The target is a GAF domain-containing protein from a Burkholderiales bacterium.

Target sequence: MREHHLLLHEQVQALGACMTQGRLDMACYLQELARLLRQQVRCTQVSVWNLCGQGAHQQALCLAQDRAESPAAAASDALQVQGHQAYFDRLRHQGFVASADTHTDPQLQAVRQRYLRPGAPRALLDVAFTVNGQTFGILCCEELARPRPWTAEELMLMRSVGSRVALHLKARKASVGKWAGDASAGGSAAELPCSGCLCRCRGCPFAAKEAPDASTA

Starting binder: MSKEQKELFKELDKLELELFEKFYSKKDDDNDKNEKIIDKLFDDFQNASPSDKDEKISELKKEMIKLYDSMSKKTIDKSLDIVVYLKDYLENQ

Computed backbone of the complex, before any changes:
Amino acid sequence: MREHHLLLHEQVQALGACMTQGRLDMACYLQELARLLRQQVRCTQVSVWNLCGQGAHQQALCLAQDRAESPAAAASDALQVQGHQAYFDRLRHQGFVASADTHTDPQLQAVRQRYLRPGAPRALLDVAFTVNGQTFGILCCEELARPRPWTAEELMLMRSVGSRVALHLKARKASVGKWAGDASAGGSAAELPCSGCLCRCRGCPFAAKEAPDASTA
Amino acid sequence: MSKEQKELFKELDKLELELFEKFYSKKDDDNDKNEKIIDKLFDDFQNASPSDKDEKISELKKEMIKLYDSMSKKTIDKSLDIVVYLKDYLENQ
């Protein structure tokens, strides 16, 4: 029961220490976290998302992803919160969305067609984590080939890891000093578009650039 | 981590499991009195000097156990995040 969880918690703590000490950047931290979670949960895919933007422009941006076999889907996508309000409302109020079968789950009825497409997950366990009282990110476990009933133990594990991730991200921000993007016109919950990327890449997927990349040329 | 801190960590780990099991099984309800008690004790821990922090962790743990059966789902949810915070603090000693 707890032997598997103890090893994972030690590994997550070690990753967090490396990141807060500056020996590991956030992108690498999140990628390794996704790998460790996927190995522990034994699912097809784990991804980590940042919830950024405000109002009608709020979106979830994928920061890291680990998938068991060859990756077939686009590495990083943005998901507009508008059009998925029921899903995001449930995440904010319950802290998680667990679906054993995306084809039949009433929670996903409004977005059913998204899950009937080839390559869409057949089961999902999505757990939110918060920073300063606001939903900041989502840890997503997915089973692509078949329905899967998620256990209370798996939910607890993901929730506990999410809470630790939130602490590591907060500590990293403090250790890097003043966050450069916070001088905006105030009140913007999109105050951290580059923090949603959490890496030092110039092509941050939170920038306006990701919107035009719809591949409909 | 000292021997006493390792034991406190184990107790917090057990408390986290018990709080989660209650959270998972509990229906939504409204009870804000316990939330204020937990919030105050957590503030006391955060504002305590380093030499007093282990005592404040022990006080917070004891109060969560005392209030365990009467906490609302919201207060249990907050308490779970607090327990993870306390465990992380102990691990970084």
């Amino acid at each position: 029961m707890r032997e598997h969880h103890l090893l994972l918690h030690e590994q997550v703590q070690a990753l967090g220490a490396c990141m807060t000490q500056g020996r590991l950047d956030m992108a690498c931290y999140l990628q390794e976290l996704a790998r460790l979670l996927r190995q522990q949960v034994r699912c097809t895919q784990v991804s980590v998302w940042n919830l950024c933007g405000q109002g009608a422009h709020q979106q979830a941006l994928c920061l890291a992803q680990d998938r068991a076999e060859s990756p077939a889907a686009a590495a990083s996508d943005a998901l507009q919160v508008q059009g998925h309000q029921a899903y995001f409302d449930r995440l904010r109020h319950q802290g998680f969305v667990a679906s054993a079968d995306t084809h039949t789950d009433p929670q996903l009825q409004a977005v059913r067609q998204r899950y009937l497409r080839p390559g869409a997950p057949r089961a999902l366990l999505d757990v939110a984590f918060t920073v300063n009282g606001q939903t900041f990110g989502i840890l997503c476990c997915e089973e692509l080939a078949r329905p899967r009933p998620w256990t209370a133990e798996e939910l607890m594990l993901m929730r506990s890891v999410g809470s630790r991730v939130a602490l590591h991200l907060k500590a990293r921000k403090a250790s890097v000093g003043k966050w450069a993007g916070d001088a905006s016109a105030g009140g913007s919950a999109a105050e951290l578009p580059c923090s949603g990327c959490l890496c030092r890449c110039r092509g941050c997927p939170f920038a306006a650039k990701e919107a035009p990349d719809a591949s409909t040329a | 981590m000292s021997k006493e801190q390792k034991e406190l960590f184990k107790e917090l780990d057990k408390l986290e499991l018990e709080l989660f099991e209650k959270f998972y099984s509990k229906k939504d309800d409204d009870n804000d009195k316990n939330e204020k008690i937990i919030d105050k004790l957590f503030d006391d821990f955060q504002n305590a000097s380093p030499s007093d922090k282990d005592e404040k962790i022990s006080e917070l743990k004891k109060e969560m156990i005392k209030l365990y059966d009467s906490m609302s789902k919201k207060t249990i949810d907050k308490s779970l995040d607090i327990v993870v915070y306390l465990k992380d603090y102990l691990e970084n000693q």

All structures and binding outcomes here are computer predictions, not measurements.

Problem: The binder's Y24 rests on target L155 and its L80 on R159, while its D81 forms a salt bridge with R159 and a hydrogen bond with S163. Does Y24R+L80I+D81S strengthen or weaken the predicted complex?

Solution: It weakens it greatly, leaving no reliable pose. Removing an acid beside target R159 and putting a charge against greasy L155 are both plausible causes.

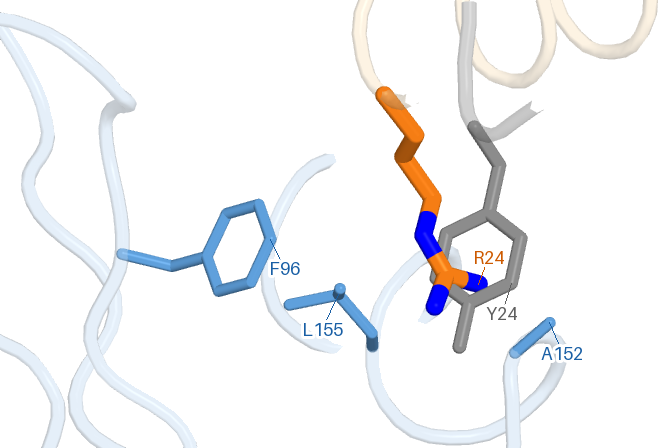
Y24R near target F96, A152 and L155, with the old side chain gray, the new one orange and target residues blue. Only one of the repeated predictions is pictured each time, with dashes for its possible hydrogen bonds; the text goes by what most predictions agree on, which may be fewer bonds.

Problem: The binder's D88 and E91 both form salt bridges with target R164, and touch L167 and Q13 respectively. Does D88Y+E91Q hurt predicted binding?

Solution: Yes, badly. Y88 reaches target Q13, L167 and H168, and Q91 hydrogen-bonds to R164. With both acids gone, the binder's positive K87 may face that arginine uncompensated.

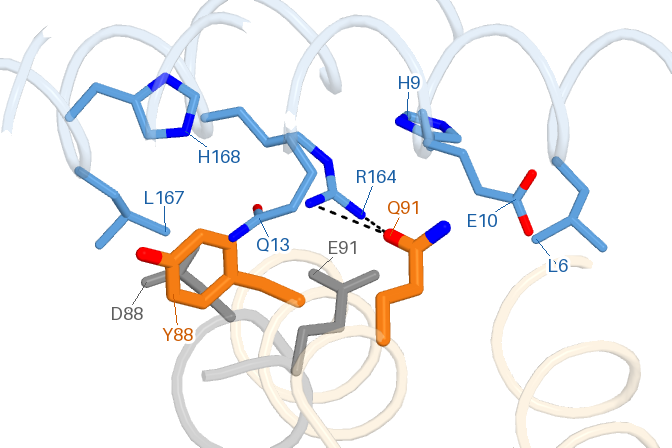
D88Y+E91Q with target Q13, R164, L167 and H168.

Problem: Binder K87 sits near the like-charged target R164, and binder E91 contacts R164 and Q13. Is K87Q+E91Q predicted to be better, worse or a tie?

Solution: Better, and it becomes the best design so far. Both glutamines hydrogen-bond to target R164, and binder F9 picks up L6. Relieving the repulsion probably offsets the loss of the salt bridges from E91 and D88.

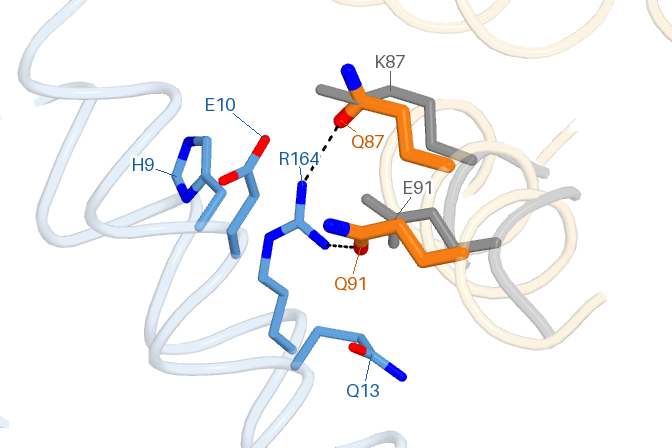
K87Q+E91Q beside target Q13 and R164.

Problem: Binder D88 now leans on target L167, and binder N92 hydrogen-bonds to Q13. Would D88L+N92T be worth keeping?

Solution: No, predicted binding falls steeply, and the binder has no convincing placement. Threonine may be too short to reach target Q13, though either replacement could be responsible.

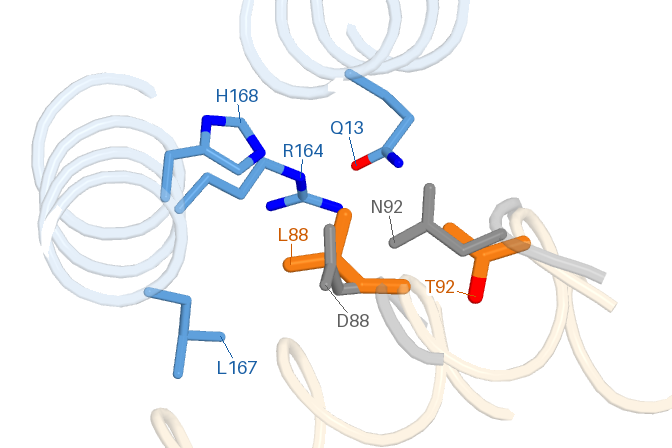
D88L+N92T near target Q13, R164 and L167.

Problem: Binder F9 touches target L6, binder E16 lies on M156 and hydrogen-bonds to S160, and binder V84 sits against S163 and R164. Does F9L+E16H+V84I strengthen or weaken the modelled complex?

Solution: It weakens it sharply, and the pose becomes uncertain. Histidine may miss the bond to target S160, or isoleucine may crowd the target helix.

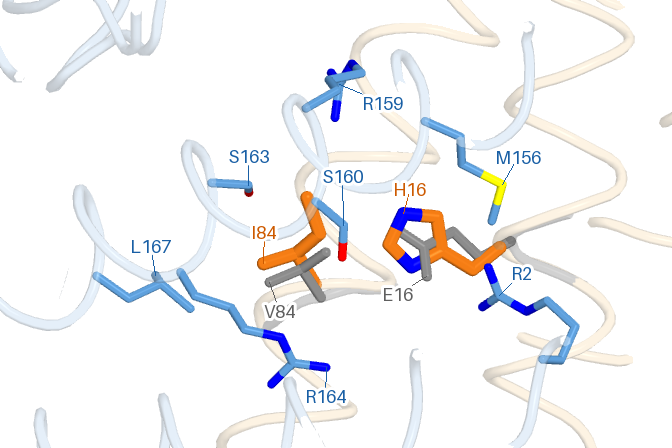
E16H and V84I laid onto the earlier pose, near target M156, S160, S163 and R164.

Problem: Binder F20 covers target A152, L155, M156 and R159, while binder Y24 and Y85 touch L155 and L167. Does F20V+Y24H+Y85I hurt predicted binding?

Solution: Yes, severely, with no trustworthy pose. Shrinking three aromatic residues at once probably removes too much nonpolar contact.

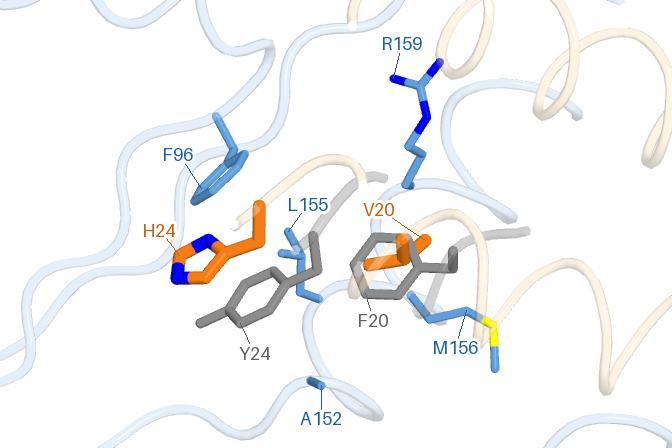
F20V and Y24H near target A152, L155, M156 and R159.

Problem: Binder F20 fills that same patch, and binder D77 holds target R159 through a salt bridge and a backbone hydrogen bond. How would you tag F20Q+D77E: better, worse or tie?

Solution: Worse, the model predicts. E77 keeps the salt bridge, but the binder shifts and its D81 and L80 lose their contacts with target R159. Q20 bonds to the backbone of M156 yet leaves A152 and L155, suggesting that an amide poorly replaces the ring.

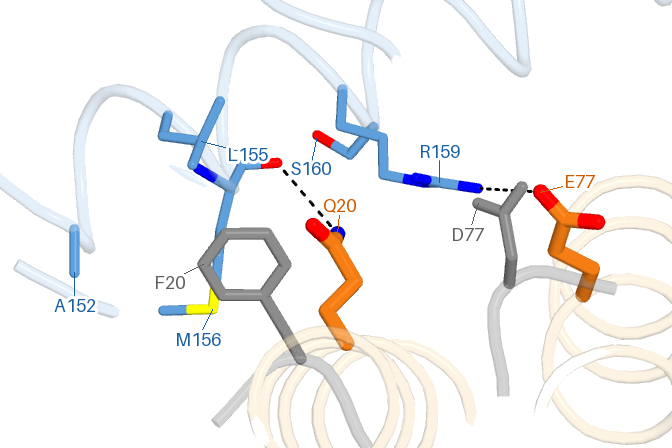
F20Q+D77E with target L155, M156 and R159.

Problem: Binder E16 contacts target M156 and S160, while binder Q91 touches Q13 and hydrogen-bonds to R164. If E16M+Q91E were adopted, would it be worth keeping?

Solution: No, computed binding declines. M16 merely rests on target S160, and E91 bonds to Q13 instead of R164. Losing the original hydrogen bonds may explain the drop.

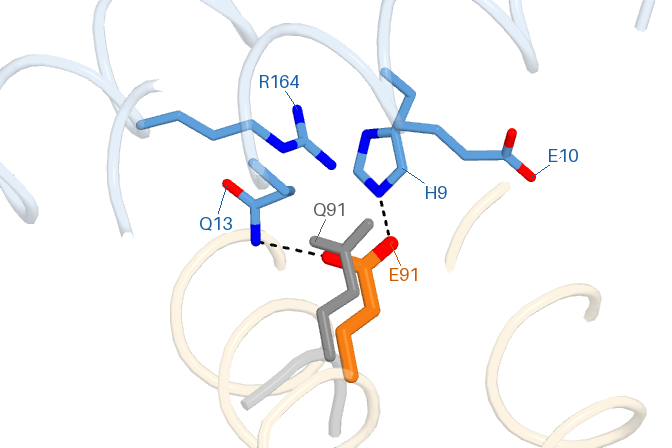
Q91E beside target Q13 and R164.

Problem: Binder D77 pairs with target R159, and binder Q87 hydrogen-bonds to R164. Does D77Q+Q87R strengthen or weaken the predicted complex?

Solution: It weakens it considerably, and no dependable pose emerges. Returning a positive charge to the vicinity of target R164 is a likely contributor.

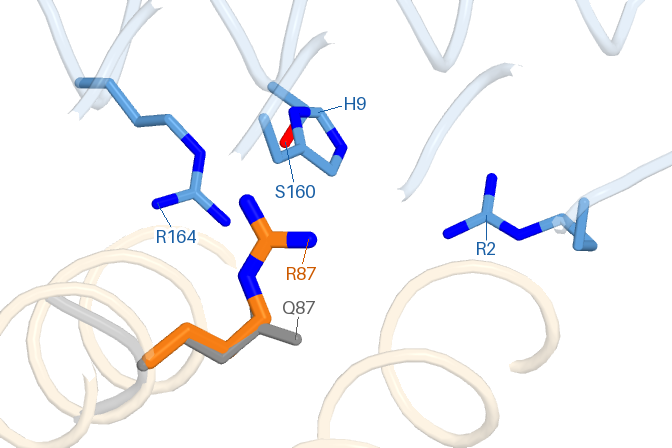
Q87R laid onto the earlier pose, near target S160 and R164.

Problem: Binder D13 pairs with target R2 and touches L6, binder L17 touches M156, and binder Q91 contacts Q13 and R164. Does D13N+L17A+Q91K hurt predicted binding?

Solution: Yes, greatly, and the binder moves. A17 still meets target M156 and K91 gains a salt bridge with E10, but N13 only grazes L6. The new charge pair apparently cannot repay the links lost to R2 and R164.

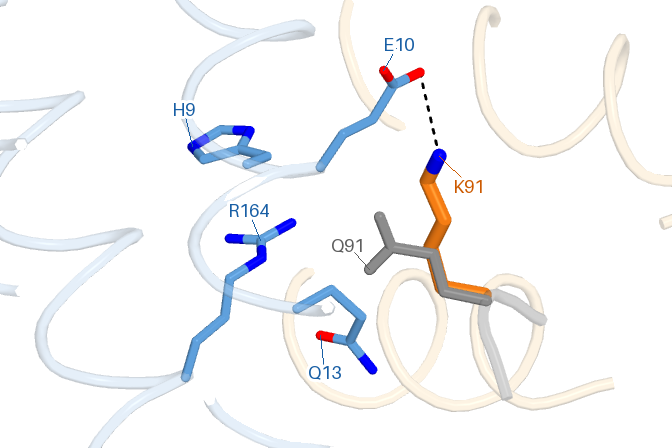
Q91K with target E10, Q13 and R164.

Problem: Binder Y24, L80 and V84 lie against target L155, R159 and the S163/R164 pair, respectively. Is Y24F+L80K+V84A better, worse or a tie?

Solution: Much worse in the prediction. F24 adds target F96 and A152, but A84 hardly reaches the target, and K80, though bonded to S163, sits near positive R159. Repulsion and lost packing probably dominate.

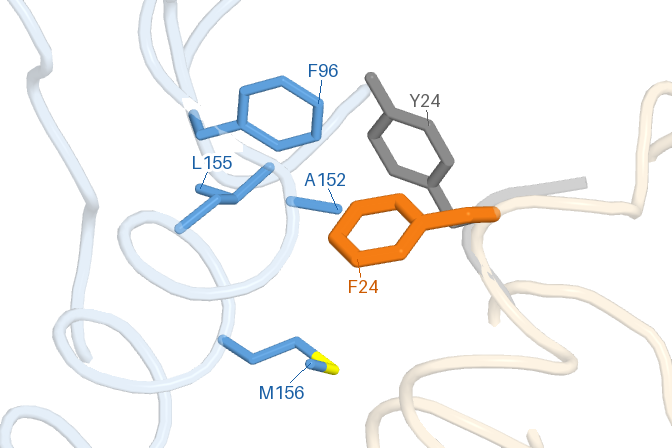
Y24F with target F96, A152 and L155.

Problem: Binder D13 pairs with target R2, binder F20 covers the patch around L155, and binder Q87 bonds to R164. Would D13S+F20Y+Q87F be worth adopting?

Solution: No, predicted binding drops heavily. S13 has no stable contact, Y20 loses target A152 and L155, and F87 simply leans on R164. The pose shifts, pulling binder E16 off M156 and S160, perhaps because the added hydroxyl fits the patch poorly.

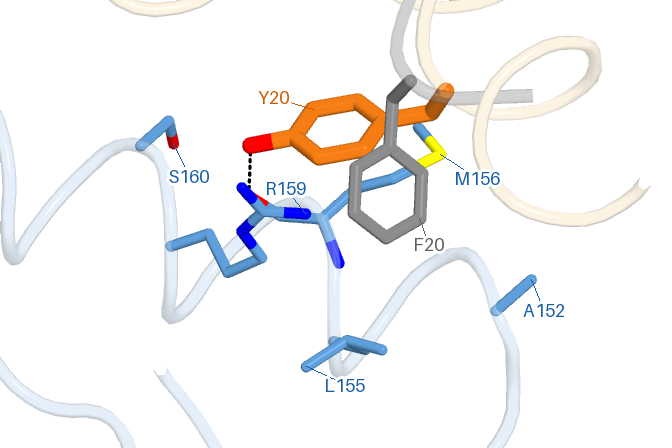
F20Y near target A152, L155, M156 and R159.

Problem: Binder D77, L80 and D81 surround target R159, with D81 also bonding to S163. Does D77P+L80F+D81W strengthen or weaken the modelled complex?

Solution: It weakens it drastically, with no credible pose. Both acids vanish, bulky rings may crowd target R159, and proline can disrupt a helix.

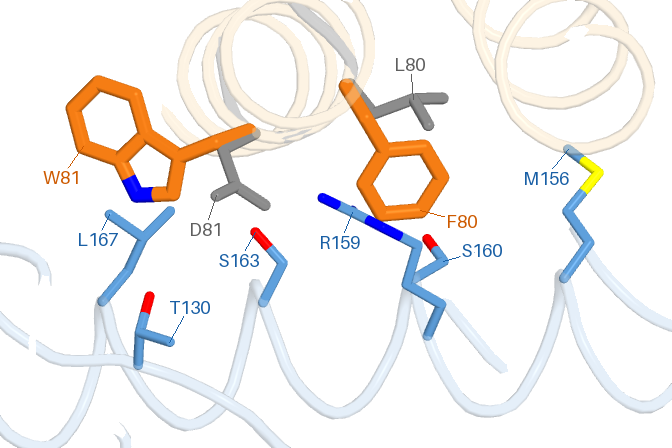
L80F and D81W laid onto the earlier pose, near target R159 and S163.

Problem: Binder D13 contacts target R2 and L6, binder K14 has no lasting partner, and binder D77 pairs with R159. Does D13Y+K14D+D77N hurt predicted binding?

Solution: No, it helps, and all three replacements join the best design so far. Y13 spreads over target R2, H5, L6 and M156 and hydrogen-bonds to H5. D14 takes over the R2 salt bridge, while N77 keeps hydrogen bonds to R159. Moving the acid one position along seems to free room for broader packing.

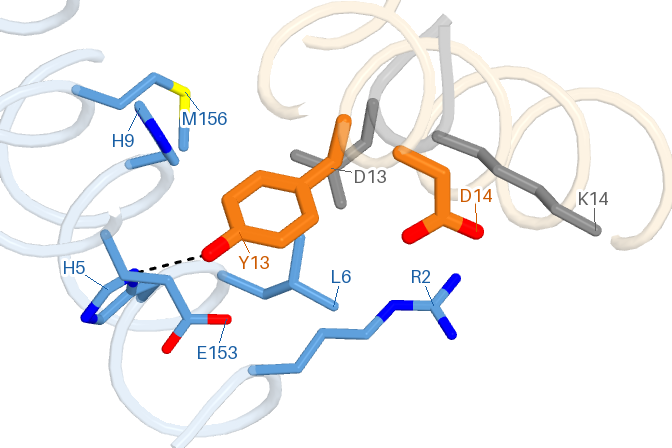
D13Y+K14D with target R2, H5, L6 and M156.

Problem: Binder L17 touches target E153 and M156, binder F20 now covers F96, L155, M156 and R159, and binder Q87 only brushes S160 and R164. How would you tag L17Y+F20L+Q87Y?

Solution: Far worse, by prediction. Y17 reaches target M1 and R2 and Y87 meets R164, but L20 loses F96 and L155. The binder shifts, costing its Y13 the hydrogen bond to H5. Once more, F20 looks hard to replace.

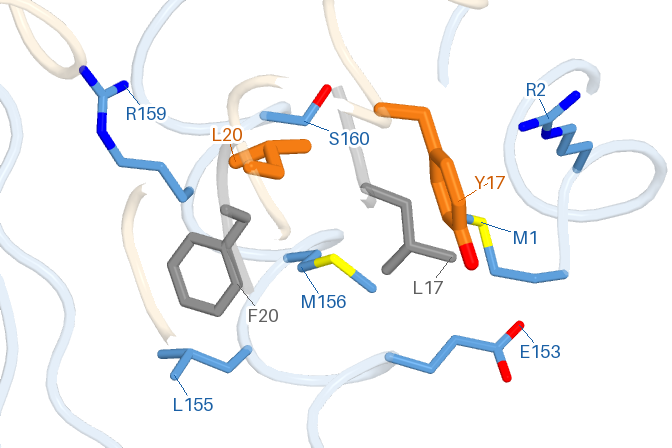
L17Y and F20L near target R2, L155, M156 and R159.

Problem: Binder D43 makes no consistent target contact, while binder D88 again pairs with target R164 and touches L167. Would D43S+D88Y be worth keeping?

Solution: Not especially; predicted binding barely changes, so the candidate is set aside. S43 stays out of contact, and Y88 trades the salt bridge for packing on target Q13, L167 and H168, seemingly an even exchange.

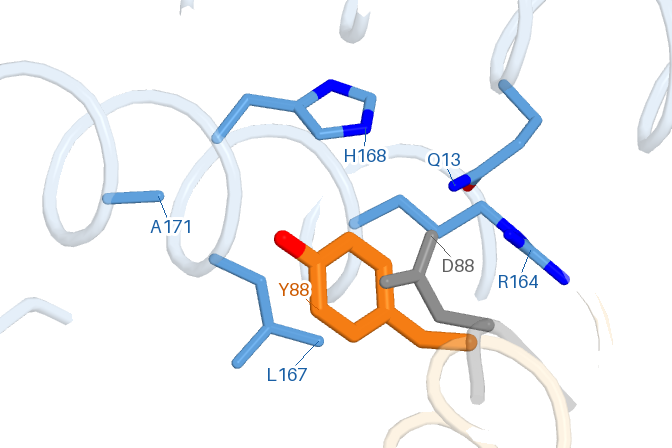
D88Y with target Q13, R164, L167 and H168.

Problem: Binder F20 covers the patch around target L155, and binder Q91 touches H9 and Q13 and bonds to R164. Does F20A+Q91L strengthen or weaken the predicted complex?

Solution: It weakens it. A20 retains only target M156, and L91 lies along H9, E10 and Q13 without the R164 bond. Either loss could explain the decline.

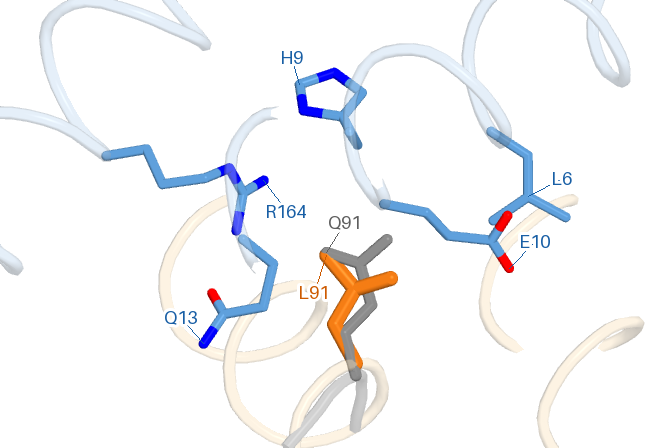
Q91L near target H9, E10, Q13 and R164.

Problem: Binder Y24 rests on target F96 and L155, and binder D88 contacts R164 and L167. Does Y24L+D88Y hurt predicted binding?

Solution: No, it helps, and both replacements stay. L24 sits against target F96 and A152, Y88 covers Q13, L167 and H168, and binder Q91 gains a hydrogen bond to the backbone of H9. Since D88Y with D43S only tied, leucine's fit may supply the gain, although Y24L is never tested alone.

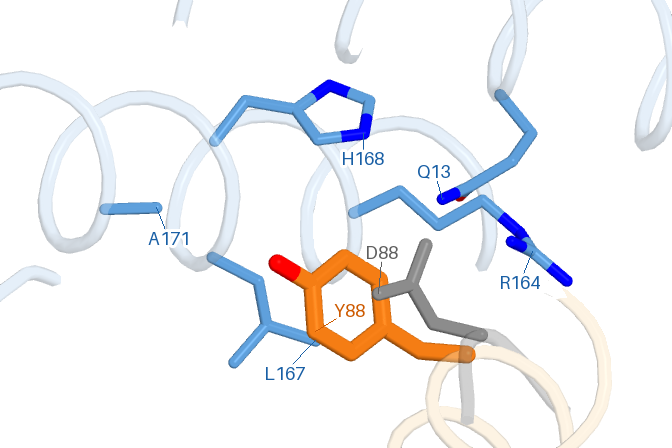
D88Y beside target Q13, L167 and H168.

That candidate is the best overall, predicted to bind far better than the start, with a confidently modelled interface. It carries D13Y+K14D+Y24L+D77N+K87Q+D88Y+E91Q.

Final binder: MSKEQKELFKELYDLELELFEKFLSKKDDDNDKNEKIIDKLFDDFQNASPSDKDEKISELKKEMIKLYDSMSKKTINKSLDIVVYLQYYLQNQ

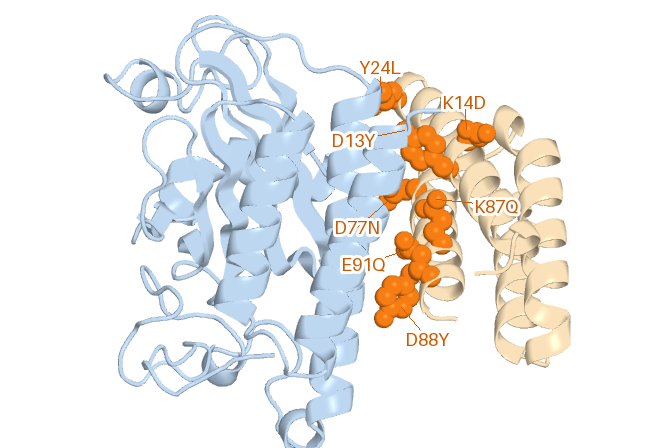
The final complex, with the target pale blue, the binder pale orange and changed side chains as orange spheres.

The predictions favor a binder that combines nonpolar packing with polar partners for the target's arginines, though grouped replacements leave individual credit uncertain. On the binder's first helix, they favor F20 and leucines at 17 and 24 over target F96, A152, L155 and M156, with Y13 against H5 and L6, and E16 bonding to S160. Every candidate that replaces F20 fares worse.

On the fourth helix, they favor N77, L80 and acidic D81 around target R159, compact V84 against S160 and S163, and tyrosines at 85 and 88 on L167. Neutral amides suit 87, 91 and 92, near target R164 and Q13. The predictions disfavor positive side chains beside R159 or R164, and trading established hydrogen bonds for bulk alone.